A loop phenylalanine, set between helical stretches rich in charged side chains, was the most distinctive residue of the site on the Fe-S assembly protein IscX from an Alphaproteobacteria bacterium. The binder was an antibody Fv. All structures and effects on binding described here were computed rather than measured, and may be mistaken.

Target sequence: MALNWSDVDELANALEKLYPQTDLSVLEYDELRAMVAGIDGFDDASVPDDDDMESVVRAWIGIQFPEDAERVNSEDVD

Starting design: VH: EVQLQQSGPELVKPGASVKISCKASGYTFPVYAANWVKQSHGKSLEWIGNIKWKSGVTSYNQKFKGKATLTVDKSSTTAYMELRSLTSEDSAVYYCTRNYVLFGELDYWGQGTTLTVSS VL: DIVMTQSHKFMSTSVGDRVSITCKASQDISSKLAWYQQKPGQSPKLLIYSASHRHTGVPDRFTGSGSGTDFTFTISSVQAEDLAVYYCQQDDDTPYTFGGGTKLEIK

Co-folded model of the target and the binder:
Amino acid sequence: MALNWSDVDELANALEKLYPQTDLSVLEYDELRAMVAGIDGFDDASVPDDDDMESVVRAWIGIQFPEDAERVNSEDVD
Amino acid sequence: EVQLQQSGPELVKPGASVKISCKASGYTFPVYAANWVKQSHGKSLEWIGNIKWKSGVTSYNQKFKGKATLTVDKSSTTAYMELRSLTSEDSAVYYCTRNYVLFGELDYWGQGTTLTVSS
Amino acid sequence: DIVMTQSHKFMSTSVGDRVSITCKASQDISSKLAWYQQKPGQSPKLLIYSASHRHTGVPDRFTGSGSGTDFTFTISSVQAEDLAVYYCQQDDDTPYTFGGGTKLEIK
Repeated sequence: MALNWSDVDELANALEKLYPQTDLSVLEYDELRAMVAGIDGFDDASVPDDDDMESVVRAWIGIQFPEDAERVNSEDVD
Repeated sequence: EVQLQQSGPELVKPGASVKISCKASGYTFPVYAANWVKQSHGKSLEWIGNIKWKSGVTSYNQKFKGKATLTVDKSSTTAYMELRSLTSEDSAVYYCTRNYVLFGELDYWGQGTTLTVSS
Repeated sequence: DIVMTQSHKFMSTSVGDRVSITCKASQDISSKLAWYQQKPGQSPKLLIYSASHRHTGVPDRFTGSGSGTDFTFTISSVQAEDLAVYYCQQDDDTPYTFGGGTKLEIK
């Protein structure tokens, strides 16, 4: 199945599999675009906006640092 | 669990300096920056600046350059803000908070430190 | 510095009502806007980032919209516990700047 920039979790998992030692504190968006373009099954001719790239980086952080995948504190109510 | 535990309230005299601490735990520091925010009278919020945990690089709101100095101690996972030449206008609640270095939203906040500058 | 303006300092509403709070930026900030809730005696809490994305655990009744210079924060069905001051904040450029806040009062 072809991946595109909206497949945020799938892209993040593929990126971690391919580049498990990536330092997300210094990652540039140009680097991210090149990494994503190299993922097998990625097929999206569109130019990603900052929101697309941001979403992928946020998901990738959650994979590398599961405790940082933001838990709301106990004072939040549904 | 992310925690940002700030030092207790301070009552100080004009002209003195104060150093407020923020003990951080429960997250992976190199991808984050420590930020400081001033809240006067419980209403307005002003970003003072931040410091990246990994590099120690600082960014300051120009309004607070010369007033605030931000540092981190990686070994104790503690961020510090020193405020100098205190006046009554520095009386406020000061929050430490964090952002992931690539994004600017402040997703976790300390409990705040009340600073009172009075004779 | 980018000036963030919340034109209403106070808004009064009732439980179950829909309320919208506006925020205007002095220049185009794309979607780089966050919304915070500060309940009495508490620290601010992040509700919305990137104009429209809910932070983890934030109830569905809280939504954000807009891009460029005009942004809206909406509570679809106000609850009593939503008594708070709501702040917008831009993160497009440093210094990060906040709106003056909008206090939501619940009748």

Antibody residues carry the prefix H: or L: for the heavy or light chain and are numbered sequentially along each; target residues have no prefix. In the starting model, CDR-H1 lay against that phenylalanine, Phe65, while CDR-H3 reached from Leu24 and Ser25 to the helix bearing Val57, Arg58 and Ile61. The light chain met the acidic Asp50, Glu54 and Glu70.

The first variant, L:Ser30→Arg, replaced a CDR-L1 serine that had no stable contact with the target. It ranked about level with the starting design and was not kept. The arginine formed a salt bridge with Asp50, but such surface pairs may barely repay the cost of shedding water.

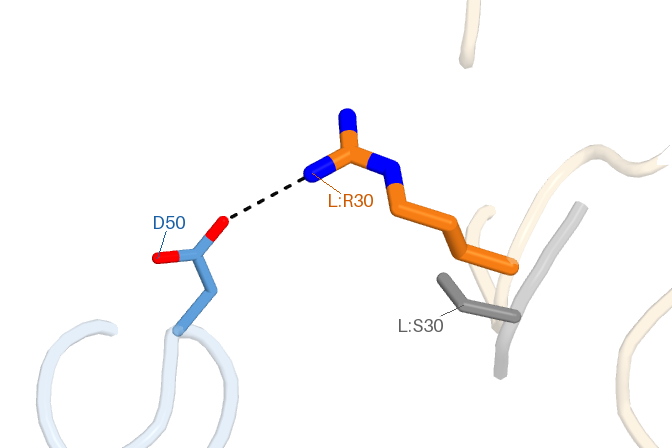
L:Ser30→Arg is shown near Asp50, with the old side chain in gray, the new one in orange and the target residue in blue. The close-ups each come from a single predicted structure, whose polar contacts are dashed; the description keeps to bonds found in a majority of the models.

In CDR-L2, L:His53→Lys altered a residue that grazed Asp51 and Ser55. Predicted binding was essentially unchanged, and the histidine stayed. The lysine paired with Asp51, and in a shifted pose H:Glu105 no longer sat near the like-charged Glu54. These apparently helpful changes did not explain the lack of gain.

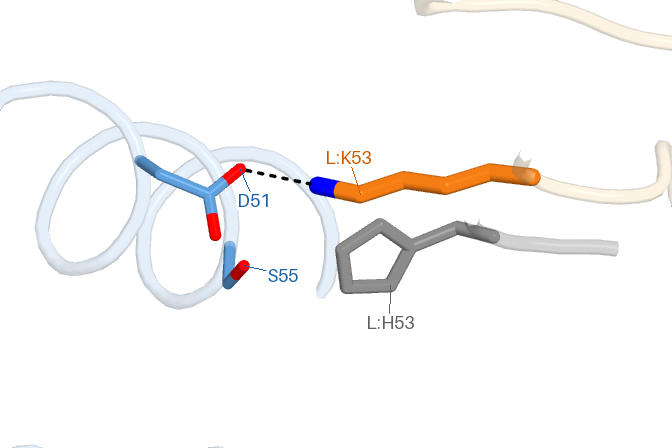
L:His53→Lys is shown beside Asp51 and Ser55.

L:Thr56→Trp put a large aromatic ring in place of a CDR-L2 threonine resting against Glu70. The calculation showed no clear preference, so the starting design stood. The pose moved and the tryptophan found no lasting partner, which suggested that its extra surface went unused.

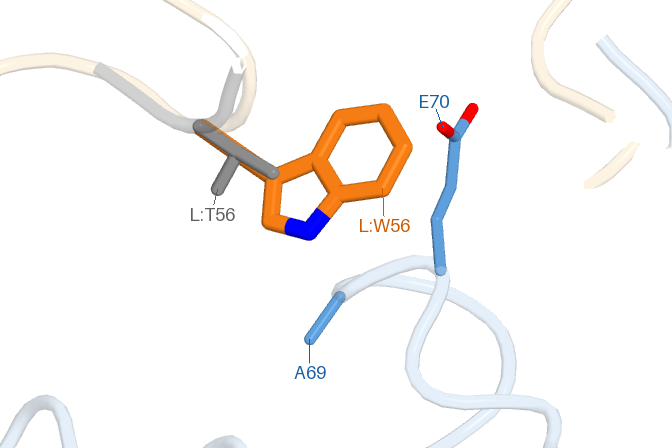
L:Thr56→Trp is shown with Ala69 and Glu70, the old binder superimposed on the new pose.

The next variant combined H:Pro30→Glu/H:Val31→Ile/L:Ser30→Arg/L:Ser50→Gly. H:Val31 had lain against Ser25 and Phe65, and L:Ser50 had hydrogen-bonded to Glu54; the other two had no regular partner. The combination was predicted to strengthen binding and became the best design so far. In the shifted pose, H:Glu30 brushed Ser25 and Phe65, H:Ile31 contacted Phe65, and L:Arg30 paired with Asp50. The glycine gave up the hydrogen bond, but L:Lys32 gained a salt bridge to Glu54, L:His53 hydrogen-bonded to Asp51, and H:Glu105 was no longer close to Glu54. A better arrangement of charges may have been responsible, although no single mutation could be credited.

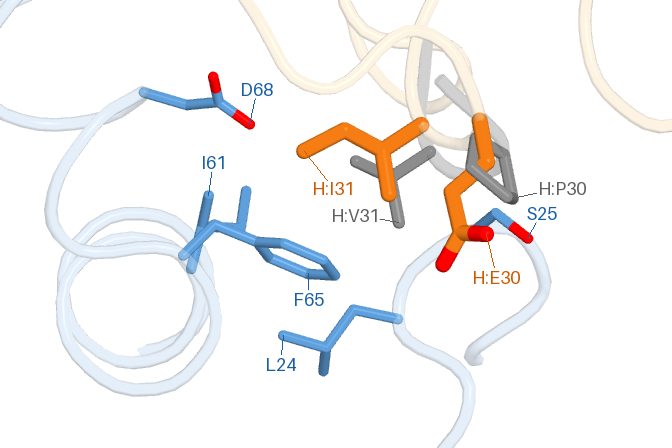
H:Val31→Ile and H:Pro30→Glu are shown among Leu24, Ser25, Ile61, Phe65 and Asp68.

On this background, L:Tyr49→Phe removed the hydroxyl from a framework residue lying against Arg58. The change was computed to be neutral and was set aside. Phenylalanine preserved the contact, implying that the ring was enough to support the arginine side chain.

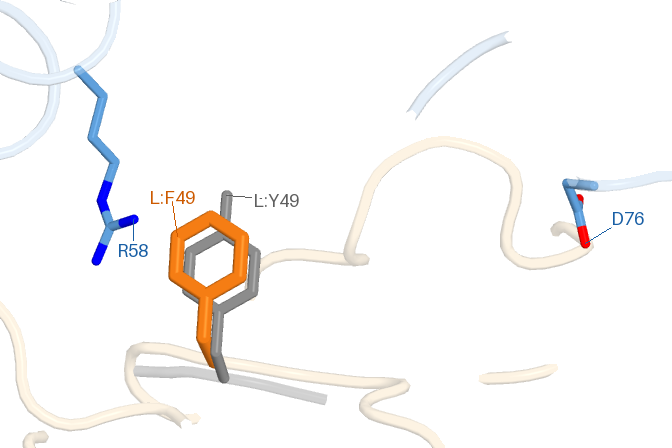
L:Tyr49→Phe is shown with Arg58 and Asp76.

H:Glu30→Pro/H:Ile31→Val/H:Tyr100→Phe reverted the two CDR-H1 residues beside Phe65 and altered a CDR-H3 tyrosine that touched Ile61 and hydrogen-bonded to the Leu24 backbone. The ranking scarcely moved, and the best design so far was retained. The pose shifted, with H:Phe100 contacting Leu24, Ser25, Ile61 and Phe65, the valine regaining Ser25, and H:Phe103 reaching Ile61, while L:His53 lost its bond to Asp51. Added packing may have offset the lost hydrogen bonds.

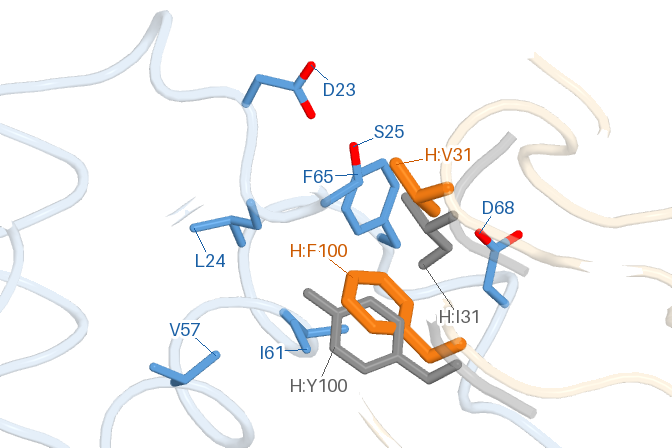
H:Tyr100→Phe and H:Ile31→Val are shown with target residues including Leu24, Ser25, Ile61 and Phe65.

H:Gly26→Asn/H:Leu102→Pro/L:His53→Ala spanned three loops. The glycine had grazed Arg71, the leucine had rested on Ser25, and the histidine had lain against Asp51 and hydrogen-bonded to it. The variant was neither favored nor disfavored and was not carried forward. The asparagine and alanine made no persistent contacts, the proline only brushed Leu24, and H:Tyr100 lost its hydrogen bond. As the pose moved, however, H:Ile31 gained Leu24, Ser25 and Ile61, which perhaps compensated.

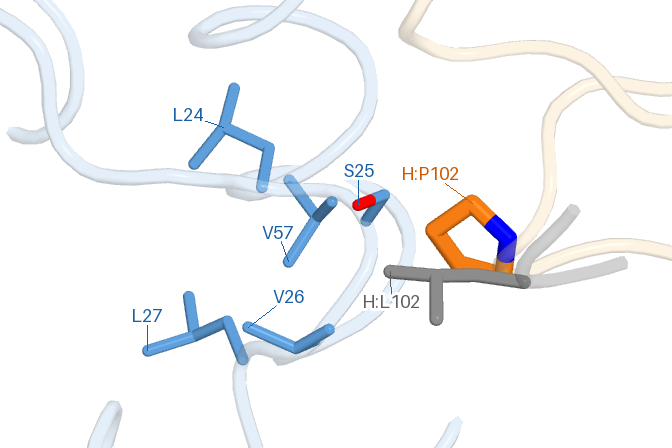
H:Leu102→Pro is shown beside Leu24, Ser25, Val26, Leu27 and Val57.

H:Phe103→Trp enlarged the CDR-H3 ring that covered Glu54, Val57 and Arg58. The predicted stability of the complex stayed much the same, and phenylalanine was kept. Tryptophan covered the same residues while H:Leu102 lost Ser25, so this helical face seemed to tolerate more bulk without rewarding it.

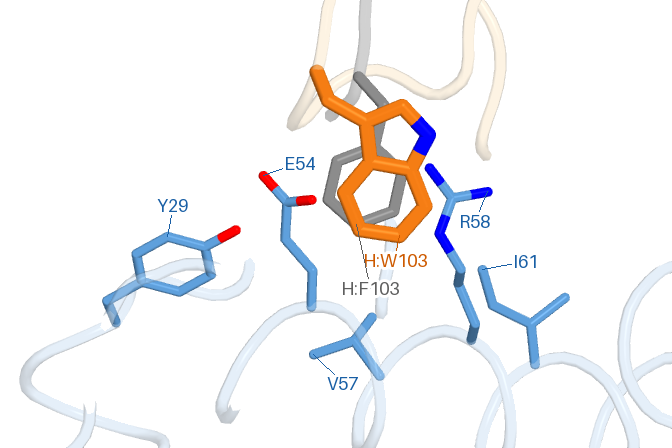
H:Phe103→Trp is shown with Tyr29, Glu54, Val57, Arg58 and Ile61.

H:Glu30→Lys/H:Tyr100→Asn/L:Tyr49→Phe/L:His53→Asp changed residues that had met, respectively, Ser25 and Phe65 (lightly), Leu24 and Ile61, Arg58, and Asp51. This variant ranked far lower and was discarded. It could not be placed reliably on the target, leaving its contacts unknown. Plausibly, asparagine offered Ile61 too little nonpolar surface and the new aspartate repelled Asp51, but neither effect was isolated.

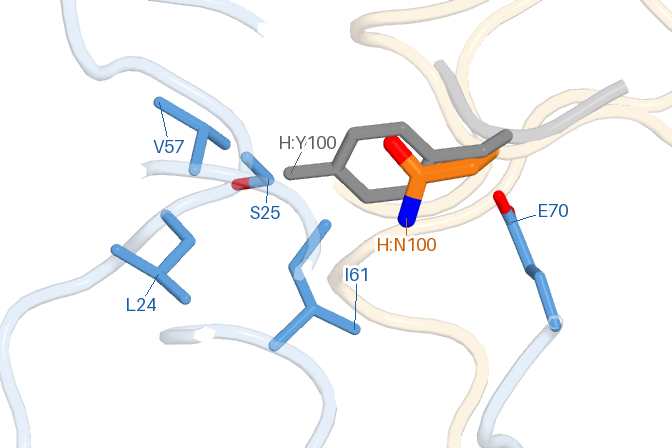
H:Tyr100→Asn is shown with Leu24, Ser25, Val57, Ile61 and Glu70.

In H:Tyr100→Gly/L:Arg30→Trp/L:Tyr49→Leu, the same CDR-H3 tyrosine was replaced along with the arginine paired with Asp50 and the ring against Arg58. The calculation strongly disfavored the set, and it too was dropped. No dependable binding geometry emerged. Glycine would have removed the side chain facing Ile61 and loosened the loop, though the loss of a positive charge and a flat ring from the light chain could also have mattered.

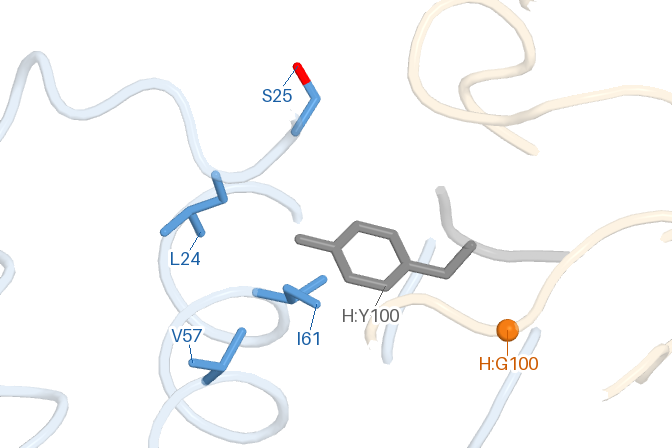
H:Tyr100→Gly is shown near Leu24, Ser25, Val57 and Ile61, the variant superimposed on the earlier design's pose.

H:Tyr100→Leu, made alone, exchanged the partner of Ile61 and the Leu24 backbone for a branched aliphatic residue. It was predicted to stabilize the complex and gave the new best design so far. Leucine kept the Ile61 contact without the hydrogen bond, and nearby H:Leu102 gained Leu24 and Val26. A smaller but still hydrophobic side chain probably let CDR-H3 settle against the target loop. That reading also fitted the variants containing phenylalanine, which was tolerated, and asparagine or glycine, which offered little nonpolar surface.

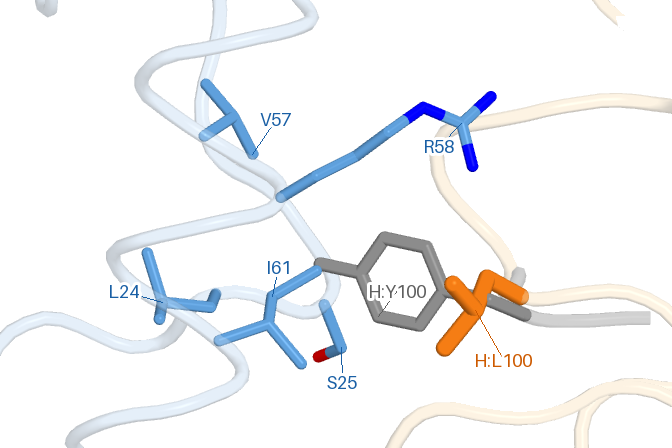
H:Tyr100→Leu is shown among Leu24, Ser25, Val57, Arg58 and Ile61.

H:Gly26→Glu introduced a charge at a CDR-H1 position that now lightly touched Asp68. Its rank was about the same, and glycine remained. The glutamate engaged nothing consistently, probably because it lay at the rim of the site, and H:Thr28 lost a hydrogen bond to Asp68 at no evident cost.

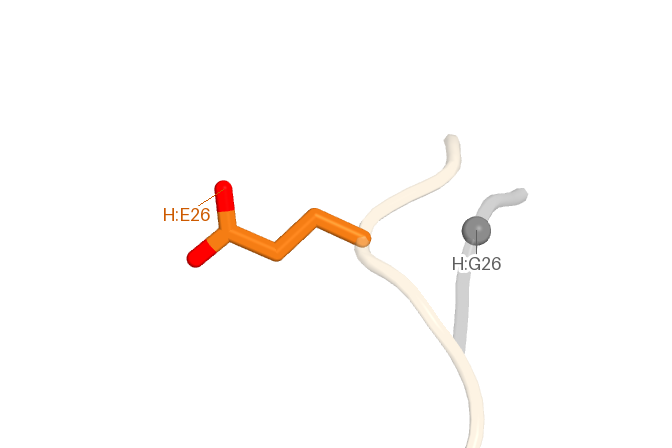
H:Gly26→Glu is shown, with no target residue near enough to be drawn.

H:Thr28→Ser removed a methyl group from a CDR-H1 residue that leaned on Phe65 and held Asp68 through backbone and side-chain hydrogen bonds. The mutation was computed to be favorable and was adopted. Serine preserved all these interactions, and H:Tyr32 came into contact with Asp68. The slimmer side chain may have allowed the loop to sit closer while keeping a hydroxyl for the carboxylate.

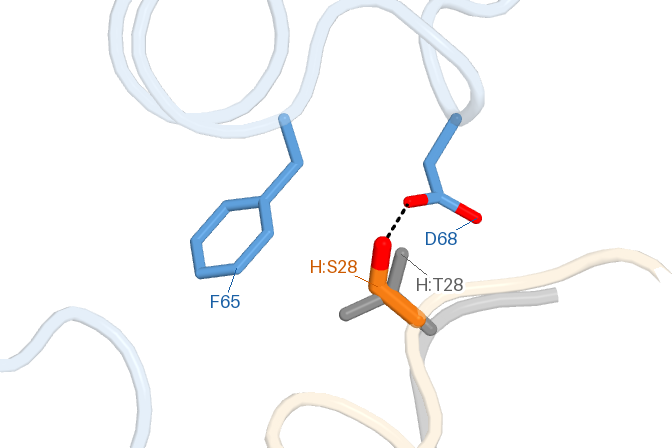
H:Thr28→Ser is shown beside Phe65 and Asp68.

L:Lys32→His/L:Thr56→Trp/L:Asp92→Leu altered each light-chain CDR. The lysine had formed a salt bridge with Glu54 and the threonine had rested against Glu70, whereas the aspartate had no settled contact. The variant ranked higher and became the best design so far. Histidine hydrogen-bonded to Asp50, tryptophan lay against Glu70, and leucine remained unengaged, while H:Tyr32 lost Asp68. Removing a negative charge near an acidic target may have helped, as may the broader surface against Glu70. However, the tryptophan alone had been neutral in the starting design, and the contributions could not be separated.

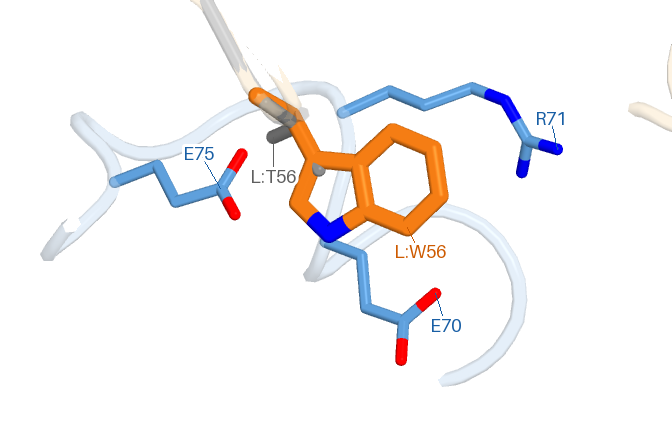
L:Thr56→Trp is shown with Glu70, Arg71 and Glu75.

H:Ile31→Ala shortened a CDR-H1 side chain that abutted Phe65. This was predicted to weaken binding greatly, so isoleucine was retained. Alanine still reached Phe65 and H:Lys54 gained packing against Asp23, but H:Leu102 lost Ser25 and Val26. Bulk at H:31, whether from valine or isoleucine, may have helped seat neighboring CDR-H3, although the contacts only partly explained so large an effect.

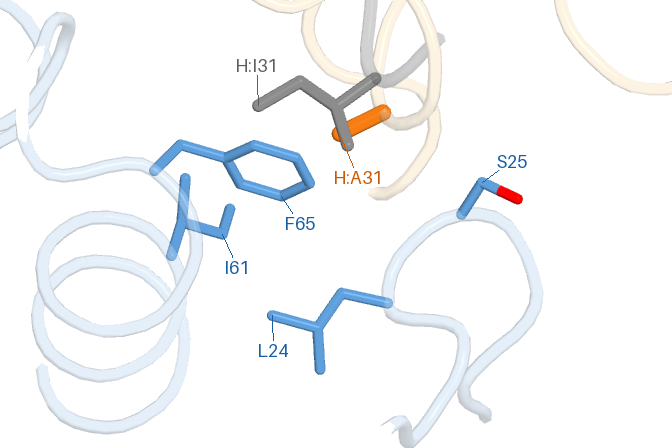
H:Ile31→Ala is shown with Leu24, Ser25, Ile61 and Phe65.

H:Ser28→Lys/H:Ile31→Met/H:Asp107→Tyr/L:Arg54→Tyr replaced two neighbors of Phe65, including the serine bonded to Asp68, together with an aspartate lacking stable target contacts and an arginine that skimmed Ser74 and Glu75. The combination was computed to be highly unfavorable and was rejected. Its placement was too uncertain to assign contacts. Long, flexible side chains may have disturbed the fit around Phe65, but the two tyrosines could not be excluded as causes.

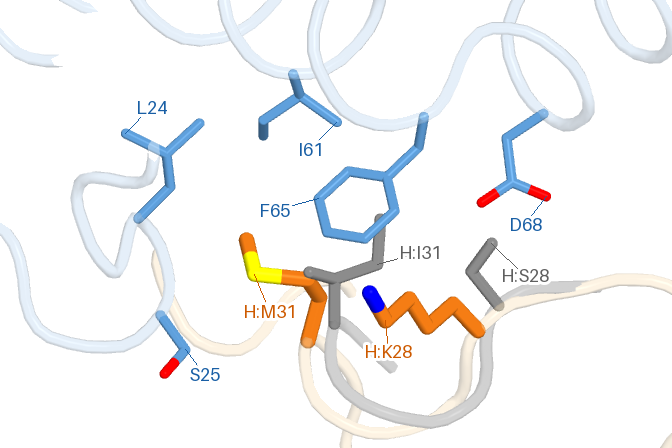
H:Ile31→Met and H:Ser28→Lys are shown among Leu24, Ser25, Ile61, Phe65 and Asp68.

The best design overall carried H:Thr28→Ser/H:Pro30→Glu/H:Val31→Ile/H:Tyr100→Leu and L:Ser30→Arg/L:Lys32→His/L:Ser50→Gly/L:Thr56→Trp/L:Asp92→Leu. It ranked far higher than the starting design, and its interface was predicted with confidence.

Final design: VH: EVQLQQSGPELVKPGASVKISCKASGYSFEIYAANWVKQSHGKSLEWIGNIKWKSGVTSYNQKFKGKATLTVDKSSTTAYMELRSLTSEDSAVYYCTRNLVLFGELDYWGQGTTLTVSS VL: DIVMTQSHKFMSTSVGDRVSITCKASQDIRSHLAWYQQKPGQSPKLLIYGASHRHWGVPDRFTGSGSGTDFTFTISSVQAEDLAVYYCQQDLDTPYTFGGGTKLEIK

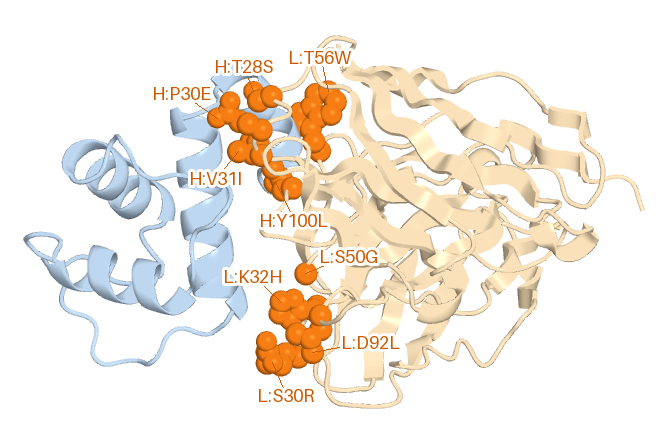
The whole final complex is shown with the target in pale blue, the binder in pale orange and the side chains that differ from the start as orange spheres.

Taken together, the predictions favored a closely fitted hydrophobic center supplied by the heavy chain. Leucine was preferred to tyrosine at H:100, where it finally met Ile61 and Val72. H:Val101 rested on Ser25, H:Leu102 covered Leu24 through Leu27, and either phenylalanine or tryptophan served at H:103 against Glu54, Val57 and Arg58. Around Phe65, the calculation favored a branched hydrophobic residue at H:31 and a small hydroxyl-bearing one at H:28 to bond with Asp68.

Around this center, the favored design paired H:Lys54 with Asp23, H:Glu105 with Arg58, L:Arg30 and L:His32 with Asp50, and L:His53 with Asp51, and laid aromatic rings at L:49 and L:56 against Arg58 and Glu70. Adding a single salt bridge or enlarging a side chain alone brought no predicted gain. The predictions argued most directly against trimming H:31 to alanine and, less certainly because other mutations accompanied them, against glycine or asparagine at H:100, an acidic residue facing Asp51, and long side chains at H:28 and H:31.